Scientist: The target is the bacterial 16S rRNA (guanine(966)-N(2))-methyltransferase RsmD: MRVIAGECGGLALVAPKGSQTRPTTDKVKGAIFGMLGDRGACGRVLDLFAGSGGLGIEALSRGADWCDLVDRAPDAVEAISRNLAHTKLASQARVHRIEVDRFLMLVAEPYDLILCDPPYGLMELPAILARVAHPAVTRDGATVVVEYGRRDEVPVAIGRLRRNRVRVHGDTAVAIYDVVDGPKPGGTE

The starting minibinder is: MEKYKGKSPEELYNLFMKRYKEKGSIFAVIALYAQMYAELQSDELFLILMKFIKAVKKEKEKKQ

Modelled complex:
């Protein structure tokens, strides 16, 4: 696994120890950032279920301003920290060892890009996406990327999220959501 | 309509449980959450939802 493009292109990244983590392949990561274009290269980024940090680090390498990386696993946090040091990106990032749902309640400033690579079949995923849609977490016009198992489902719409695109690579699917304005006062019950 | 205002966290949790028993689907519970959120605008509601989903997950793991 490696950084594909940008300032850190070609640098190798380490995976979390314990081998229970499914890292995003270089091919899938390339497809994600190909679909994102400029949106993957600027602004404030949040990497949920970060694992090695490969998605968030790719965004930073391509020009993103800041990245928060969230994972509850100690091995993931260690791998992220080593990768940030190796790529010299630590000053533009912060690693958080915390549950994703808890972190989403603590967001102080909303993000422009959410990168979300949960364990396949995560029952909590739709609720996490509903919270990601909250204006405290994402700005209007933000982008949310979800990597999931191709046999699983993700919602077409949830809260302010609208699914724009889905691509399948082998057993992996990637959904891209646009974050739209919420309902005006007087909306539905 | 103030269908959900004034209910305790425990009462809101029990509404999630009731919907889950009726529909057998977490997506149906998420749809109910969205209706409640439109009325309540409460961050606490998300925590109640997460508590419920984690409880359902734990019950399914016991049956494996």
């Amino acid at each position: 696994m490696r950084v594909i493009a940008g300032e850190c292109g070609g640098l190798a990244l380490v995976a979390p120890k314990g081998s229970q983590t499914r890292p995003t392949t270089d091919k899938v990561k390339g497809a994600i950032f190909g679909m994102l274009g400029d949106r993957g290269a600027c602004g404030r980024v949040l990497d949920l279920f970060a694992g090695s940090g490969g998605l968030g680090i790719e965004a930073l390498s391509r020009g993103a301003d800041w990245c928060d990386l969230v994972d509850r696993a100690p091995d993931a946090v260690e791998a992220i920290s080593r990768n940030l040091a190796h790529t010299k990106l630590a000053s533009q990032a912060r690693v958080h060892r915390i549950e994703v749902d808890r972190f989403l309640m603590l967001v102080a400033e909303p993000y422009d890009l959410i990168l979300c690579d949960p364990p396949y079949g995560l029952m909590e995923l739709p609720a996490i996406l509903a919270r990601v849609a909250h204006p405290a977490v994402t700005r209007d016009g933000a982008t949310v990327v979800v990597e999931y198992g191709r046999r699983d489902e993700v919602p077409v719409a949830i809260g302010r999220l609208r699914r724009n695109r889905v691509r399948v690579h082998g057993d992996t699917a990637v959904a891209i959501y646009d974050v739209v304005d919420g309902p005006k006062p007087g909306g539905t019950e | 309509m103030e269908k959900y205002k004034g209910k305790s966290p425990e009462e809101l949790y029990n509404l999630f449980m009731k919907r889950y028993k009726e529909k057998g689907s977490i997506f149906a519970v998420i749809a109910l959450y969205a209706q409640m959120y439109a009325e309540l605008q409460s961050d606490e509601l998300f925590l109640i939802l997460m508590k419920f989903i984690k409880a359902v997950k734990k019950e399914k793991e016991k049956k494996q």

Every structure and binding outcome here comes from computation, and none from measurement.

The first trial changes the binder's phenylalanine 27 to asparagine, glutamine 35 to glutamate and isoleucine 53 to valine. Phe27 rests on target Pro126, Ile53 meets target Met123 and Glu124, and Gln35 has no lasting target contact. Would these mutations make the binder better?

Colleague: Probably not; it looks unchanged, so the starting design remains the template, our best so far. Asn27 only grazes target Pro126, Val53 keeps both partners, and Glu35 stays unengaged. Binder Ile30 gains target Ile158 while binder Phe46 loses target Ala127, so small changes may cancel.

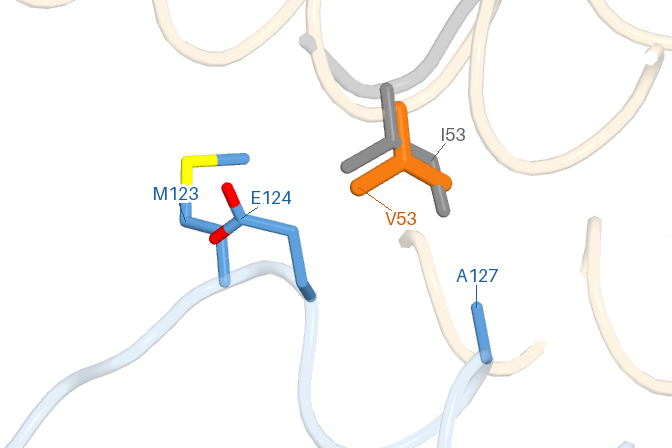
Isoleucine 53 to valine beside target Met123, Glu124 and Ala127, with the old side chain gray, the new one orange and target residues blue. Dashes in these pictures mark polar contacts in a single prediction; a bond that most other predictions lack is treated as absent in the text.

Scientist: Binder Met50, in helix 3, lies against target Asp101 and Glu124. Where does methionine 50 to isoleucine land relative to the template?

Colleague: Below it, by prediction. Ile50 keeps both partners and other binder residues gain contacts, so the contacts don't explain the drop. A branched side chain may fit less comfortably than flexible methionine.

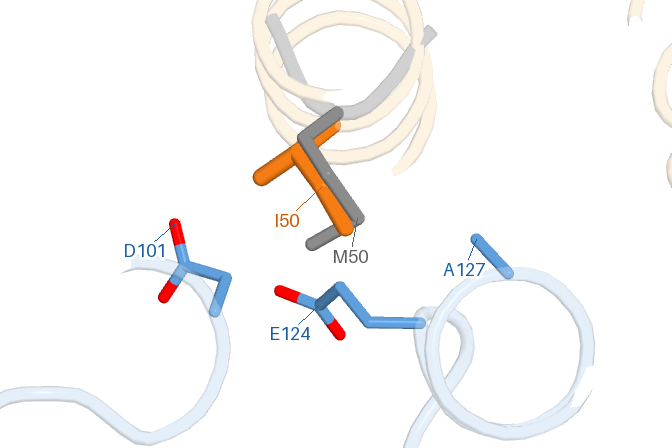
Methionine 50 to isoleucine, with target Asp101, Glu124 and Ala127.

Scientist: Beside those same acidic residues, does methionine 50 to arginine reduce binding?

Colleague: Yes, predicted binding falls sharply. No reliable bound arrangement emerges, so the contacts are unknown. Perhaps the site is too confined for arginine's bulky, charged tip, despite the nearby acids.

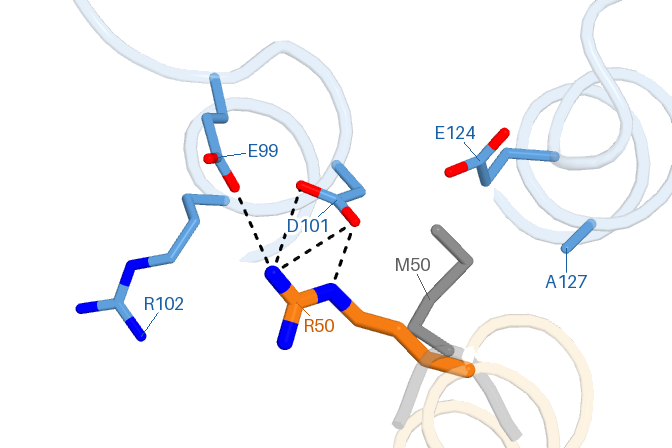
Methionine 50 to arginine, with target Glu99, Asp101, Arg102 and Glu124.

Scientist: Next come isoleucine 26 to threonine, isoleucine 53 to phenylalanine and lysine 60 to asparagine. All three original residues touch target Met123, and Ile53 also meets target Glu124. Is this variant worth synthesizing for tighter binding?

Colleague: No, it is predicted to bind far worse. Thr26 loses steady contact and Asn60 only brushes target Met123, while Phe53 keeps its partners and adds target Ala127. Looser packing around Met123 or crowding by the ring could be responsible, but the mutations aren't separated.

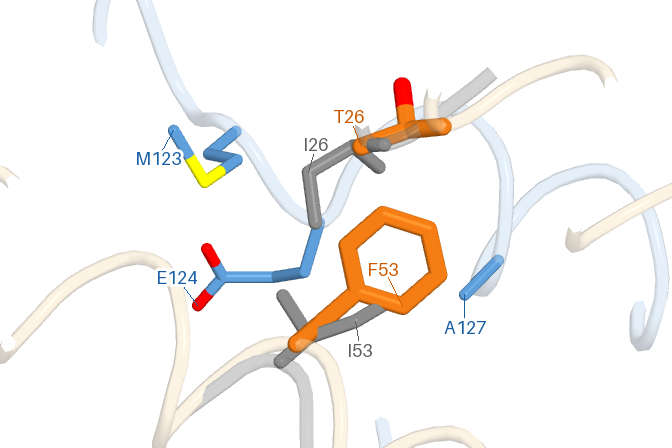
Isoleucine 53 to phenylalanine and isoleucine 26 to threonine, with target Met123, Glu124 and Ala127.

Scientist: Binder Lys57 lies against target Glu124 and forms a salt bridge with it. Would lysine 57 to arginine make the binder better?

Colleague: Probably, yes, and this becomes the template. Arg57 keeps both interactions and also reaches target Met123. Its broad guanidinium group plausibly combines charge pairing with extra packing. Elsewhere, binder Phe27 gains target Pro155, and binder Asp43 loses its hydrogen bond to target His134.

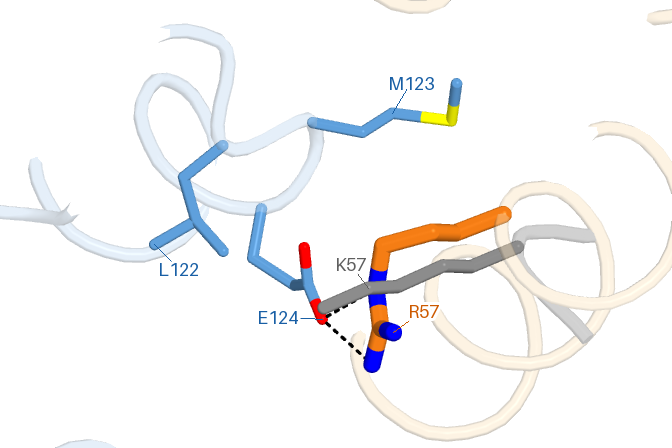
Lysine 57 to arginine, with target Leu122, Met123 and Glu124.

Scientist: Binder Ala34, in helix 2, makes no consistent target contact. Where does alanine 34 to leucine land?

Colleague: On par in the predictions, so the template keeps alanine. Leucine finds no steady partner either, which may be why its extra bulk adds nothing.

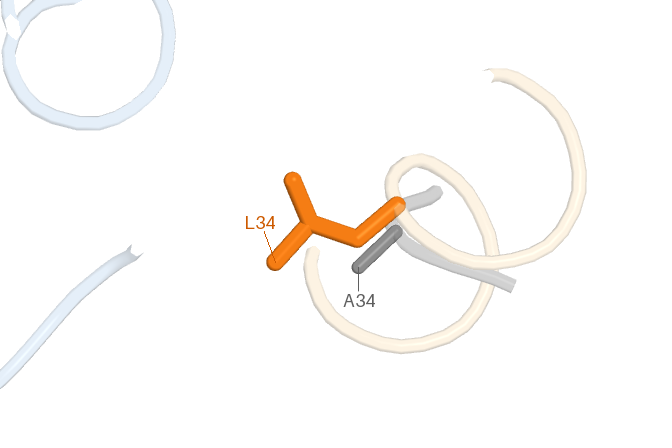
Alanine 34 to leucine, with no target residue close enough to draw.

Scientist: Now take isoleucine 30 to valine, lysine 54 to arginine and valine 56 to alanine. Ile30 touches target Pro126, Ala127 and Ile158; Lys54 pairs with target Asp101 and leans on Glu124; Val56 meets target Met123. Does the combination reduce binding?

Colleague: No, it increases predicted binding, and all three enter the template. Val30 keeps its partners, Ala56 only skims target Met123, and Arg54 forms salt bridges with target Glu99, Asp101 and Glu124. Binder Ile26 and Phe27 gain target Pro126 and Val154, respectively. The wider charge network is a plausible cause, though no single mutation can take the credit.

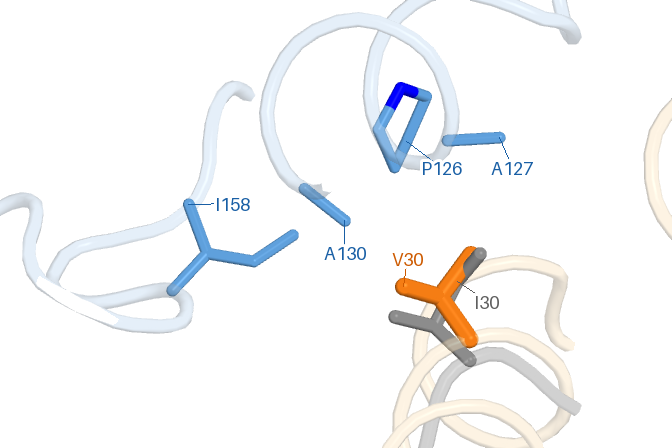
Isoleucine 30 to valine, with target Pro126, Ala127, Ala130 and Ile158.

Scientist: Binder Ala56 has just that light contact with target Met123. Is alanine 56 to glycine worth synthesizing?

Colleague: No, it is expected to bind worse. Gly56 has no steady contact, binder Arg54 loses its bridge to target Glu99, and binder Arg57 stops packing against target Glu124. Glycine's flexibility may loosen the helix carrying both arginines.

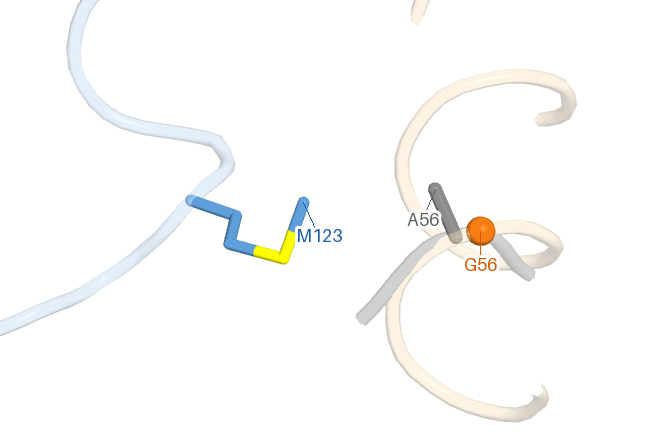
Alanine 56 to glycine, with target Met123.

Scientist: Binder Val30 sits against target Pro126, Ala127 and Ile158. Would valine 30 to leucine improve the binder?

Colleague: Probably not; it looks worse. Leu30 keeps the first two partners but loses target Ile158, and binder Phe27 loses target Val154. Valine and isoleucine both branch next to the backbone, a shape that may suit this patch better.

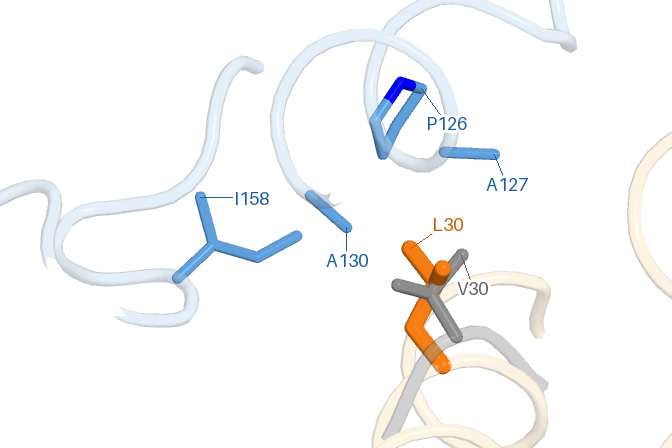
Valine 30 to leucine, with target Pro126, Ala127, Ala130 and Ile158.

Scientist: Binder Phe46, in helix 3, spans target Asp101, Met105, Ala127 and Arg131. Where does phenylalanine 46 to leucine land?

Colleague: Far below the template, as modelled. Leu46 retains only target Arg131. Binder Leu47 also loses target Met105, and binder Arg54 loses its bridge to target Glu124. The ring probably fills a space between target helices that leucine cannot cover.

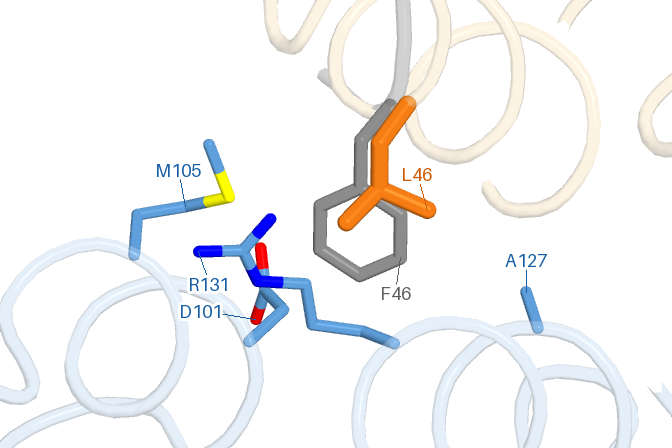
Phenylalanine 46 to leucine, with target Asp101, Met105, Ala127 and Arg131.

Scientist: Binder Phe27, in helix 2, now touches target Pro126 and the target loop residues Glu153, Val154 and Pro155. Does phenylalanine 27 to leucine reduce binding?

Colleague: No, predicted binding holds, and the template stays as it is. Leu27 keeps only the two prolines, and binder Arg57 loses its packing against target Glu124. The ring's extra loop contacts seem dispensable.

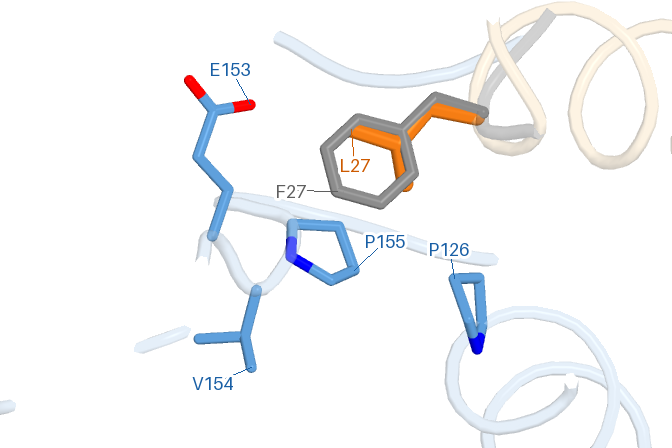
Phenylalanine 27 to leucine, with target Pro126, Glu153, Val154 and Pro155.

Scientist: Binder Ala34 still has no steady target partner. On the current template, is alanine 34 to leucine worth synthesizing?

Colleague: Yes, likely worth it: predicted binding improves, and Leu34 joins the template. It now lightly touches target Ala130, Ile158 and Gly159. The same mutation was neutral before the changes at binder positions 30, 54 and 56. Perhaps the smaller Val30, a helical turn away, lets it settle differently, though such faint contacts are a thin explanation.

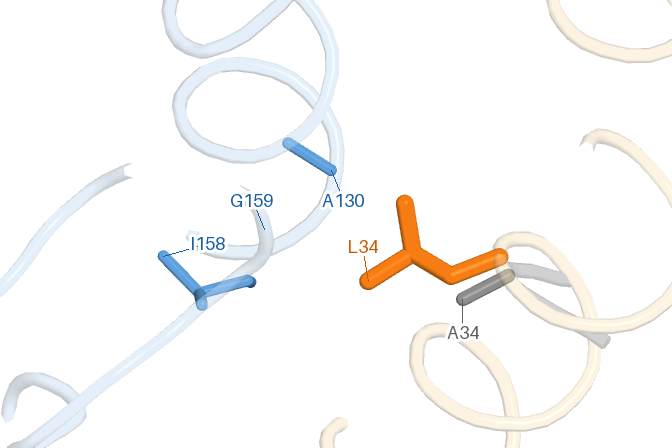
Alanine 34 to leucine, with target Ala130, Ile158 and Gly159.

Scientist: With Leu34 in place, binder Phe27 still meets target Pro126 and the same loop. Would phenylalanine 27 to leucine make the binder better now?

Colleague: Probably not; it again looks unchanged, and Phe27 stays. Leu27 contacts just target Pro126 and Pro155, further suggesting that this position doesn't need a ring.

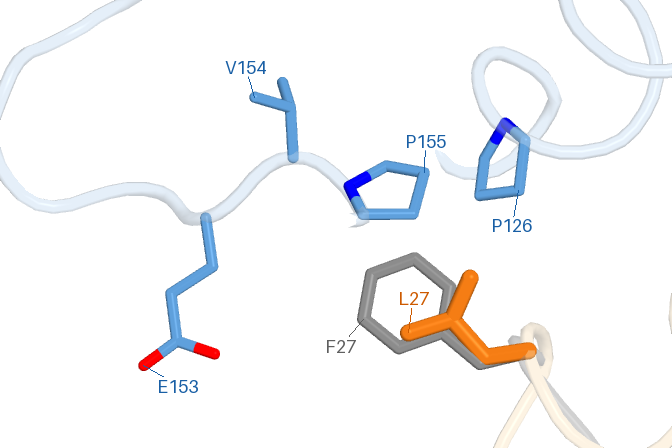
Phenylalanine 27 to leucine, beside target Pro126, Glu153, Val154 and Pro155.

Scientist: Binder Tyr4 sits in a loop, without regular target contact. Where does tyrosine 4 to phenylalanine land?

Colleague: It is predicted to be level with the template and isn't kept. Phe4 also stays off the target, so the hydroxyl probably matters little to the interface.

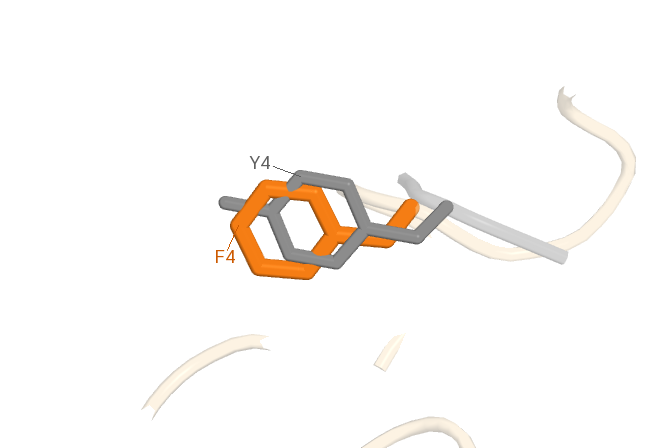
Tyrosine 4 to phenylalanine, with no target residue near enough to show.

Scientist: Binder Phe52 is in helix 3 but doesn't steadily touch the target. Does phenylalanine 52 to tyrosine reduce binding?

Colleague: No, computed binding holds, and the template is unchanged. Tyr52 finds no target partner, which may explain the tolerance. Binder Tyr20 picks up target Met123, without evident benefit.

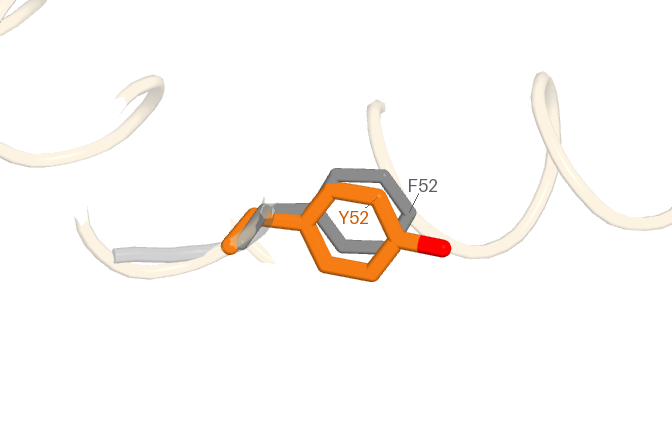
Phenylalanine 52 to tyrosine, with no target residue close enough to draw.

Scientist: Binder Lys23, in helix 1, also lacks a steady target contact. Is lysine 23 to glutamate worth synthesizing?

Colleague: Probably not; predicted binding looks unchanged, so lysine stays. Glu23 remains unengaged, which likely makes the charge reversal harmless. Binder Leu47 loses target Met105 at no apparent cost.

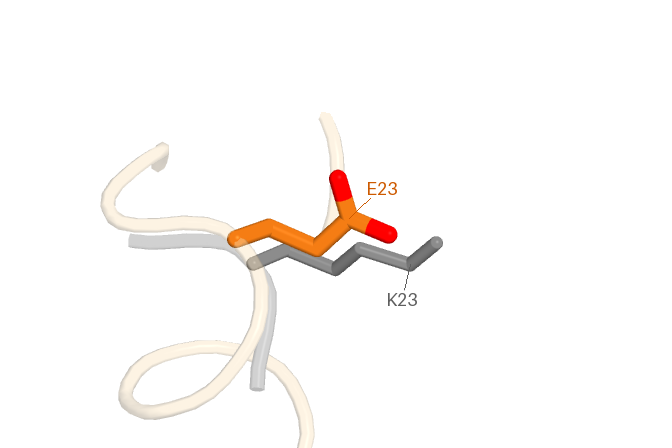
Lysine 23 to glutamate, with no target residue near enough to show.

Scientist: Which design is best overall?

Colleague: The one carrying isoleucine 30 to valine, alanine 34 to leucine, lysine 54 to arginine, valine 56 to alanine and lysine 57 to arginine. It is predicted to be far better than the start, with a confidently modelled interface. Its sequence is: MEKYKGKSPEELYNLFMKRYKEKGSIFAVVALYLQMYAELQSDELFLILMKFIRAARKEKEKKQ

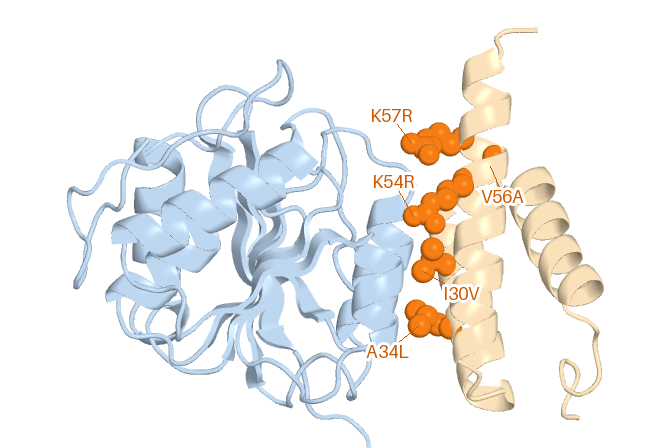
The final complex, with the target pale blue, the binder pale orange and side chains that differ from the start as orange spheres.

Scientist: So what does this target want from a binder?

Colleague: The predictions favor close nonpolar packing bordered by salt bridges. On binder helix 3, that means an aromatic Phe46 between the target's helices, a flexible Met50, and arginines at 54 and 57 facing the acidic patch of target Glu99, Asp101 and Glu124. Binder Ile26 and Ile53 cover target Met123. Binder Tyr37 hydrogen-bonds to target His134 and binder Asp43 pairs with target Arg131, though neither position is varied.

On helix 2, they favor valine over leucine at 30, and leucine at 34 once Val30, Arg54 and Ala56 are present. Binder position 27 is tolerant, and the changes at 4, 23 and 52 offer nothing. They argue against isoleucine or arginine at 50, leucine at 46, glycine at 56, and combining a ring at 53 with small polar residues at 26 and 60.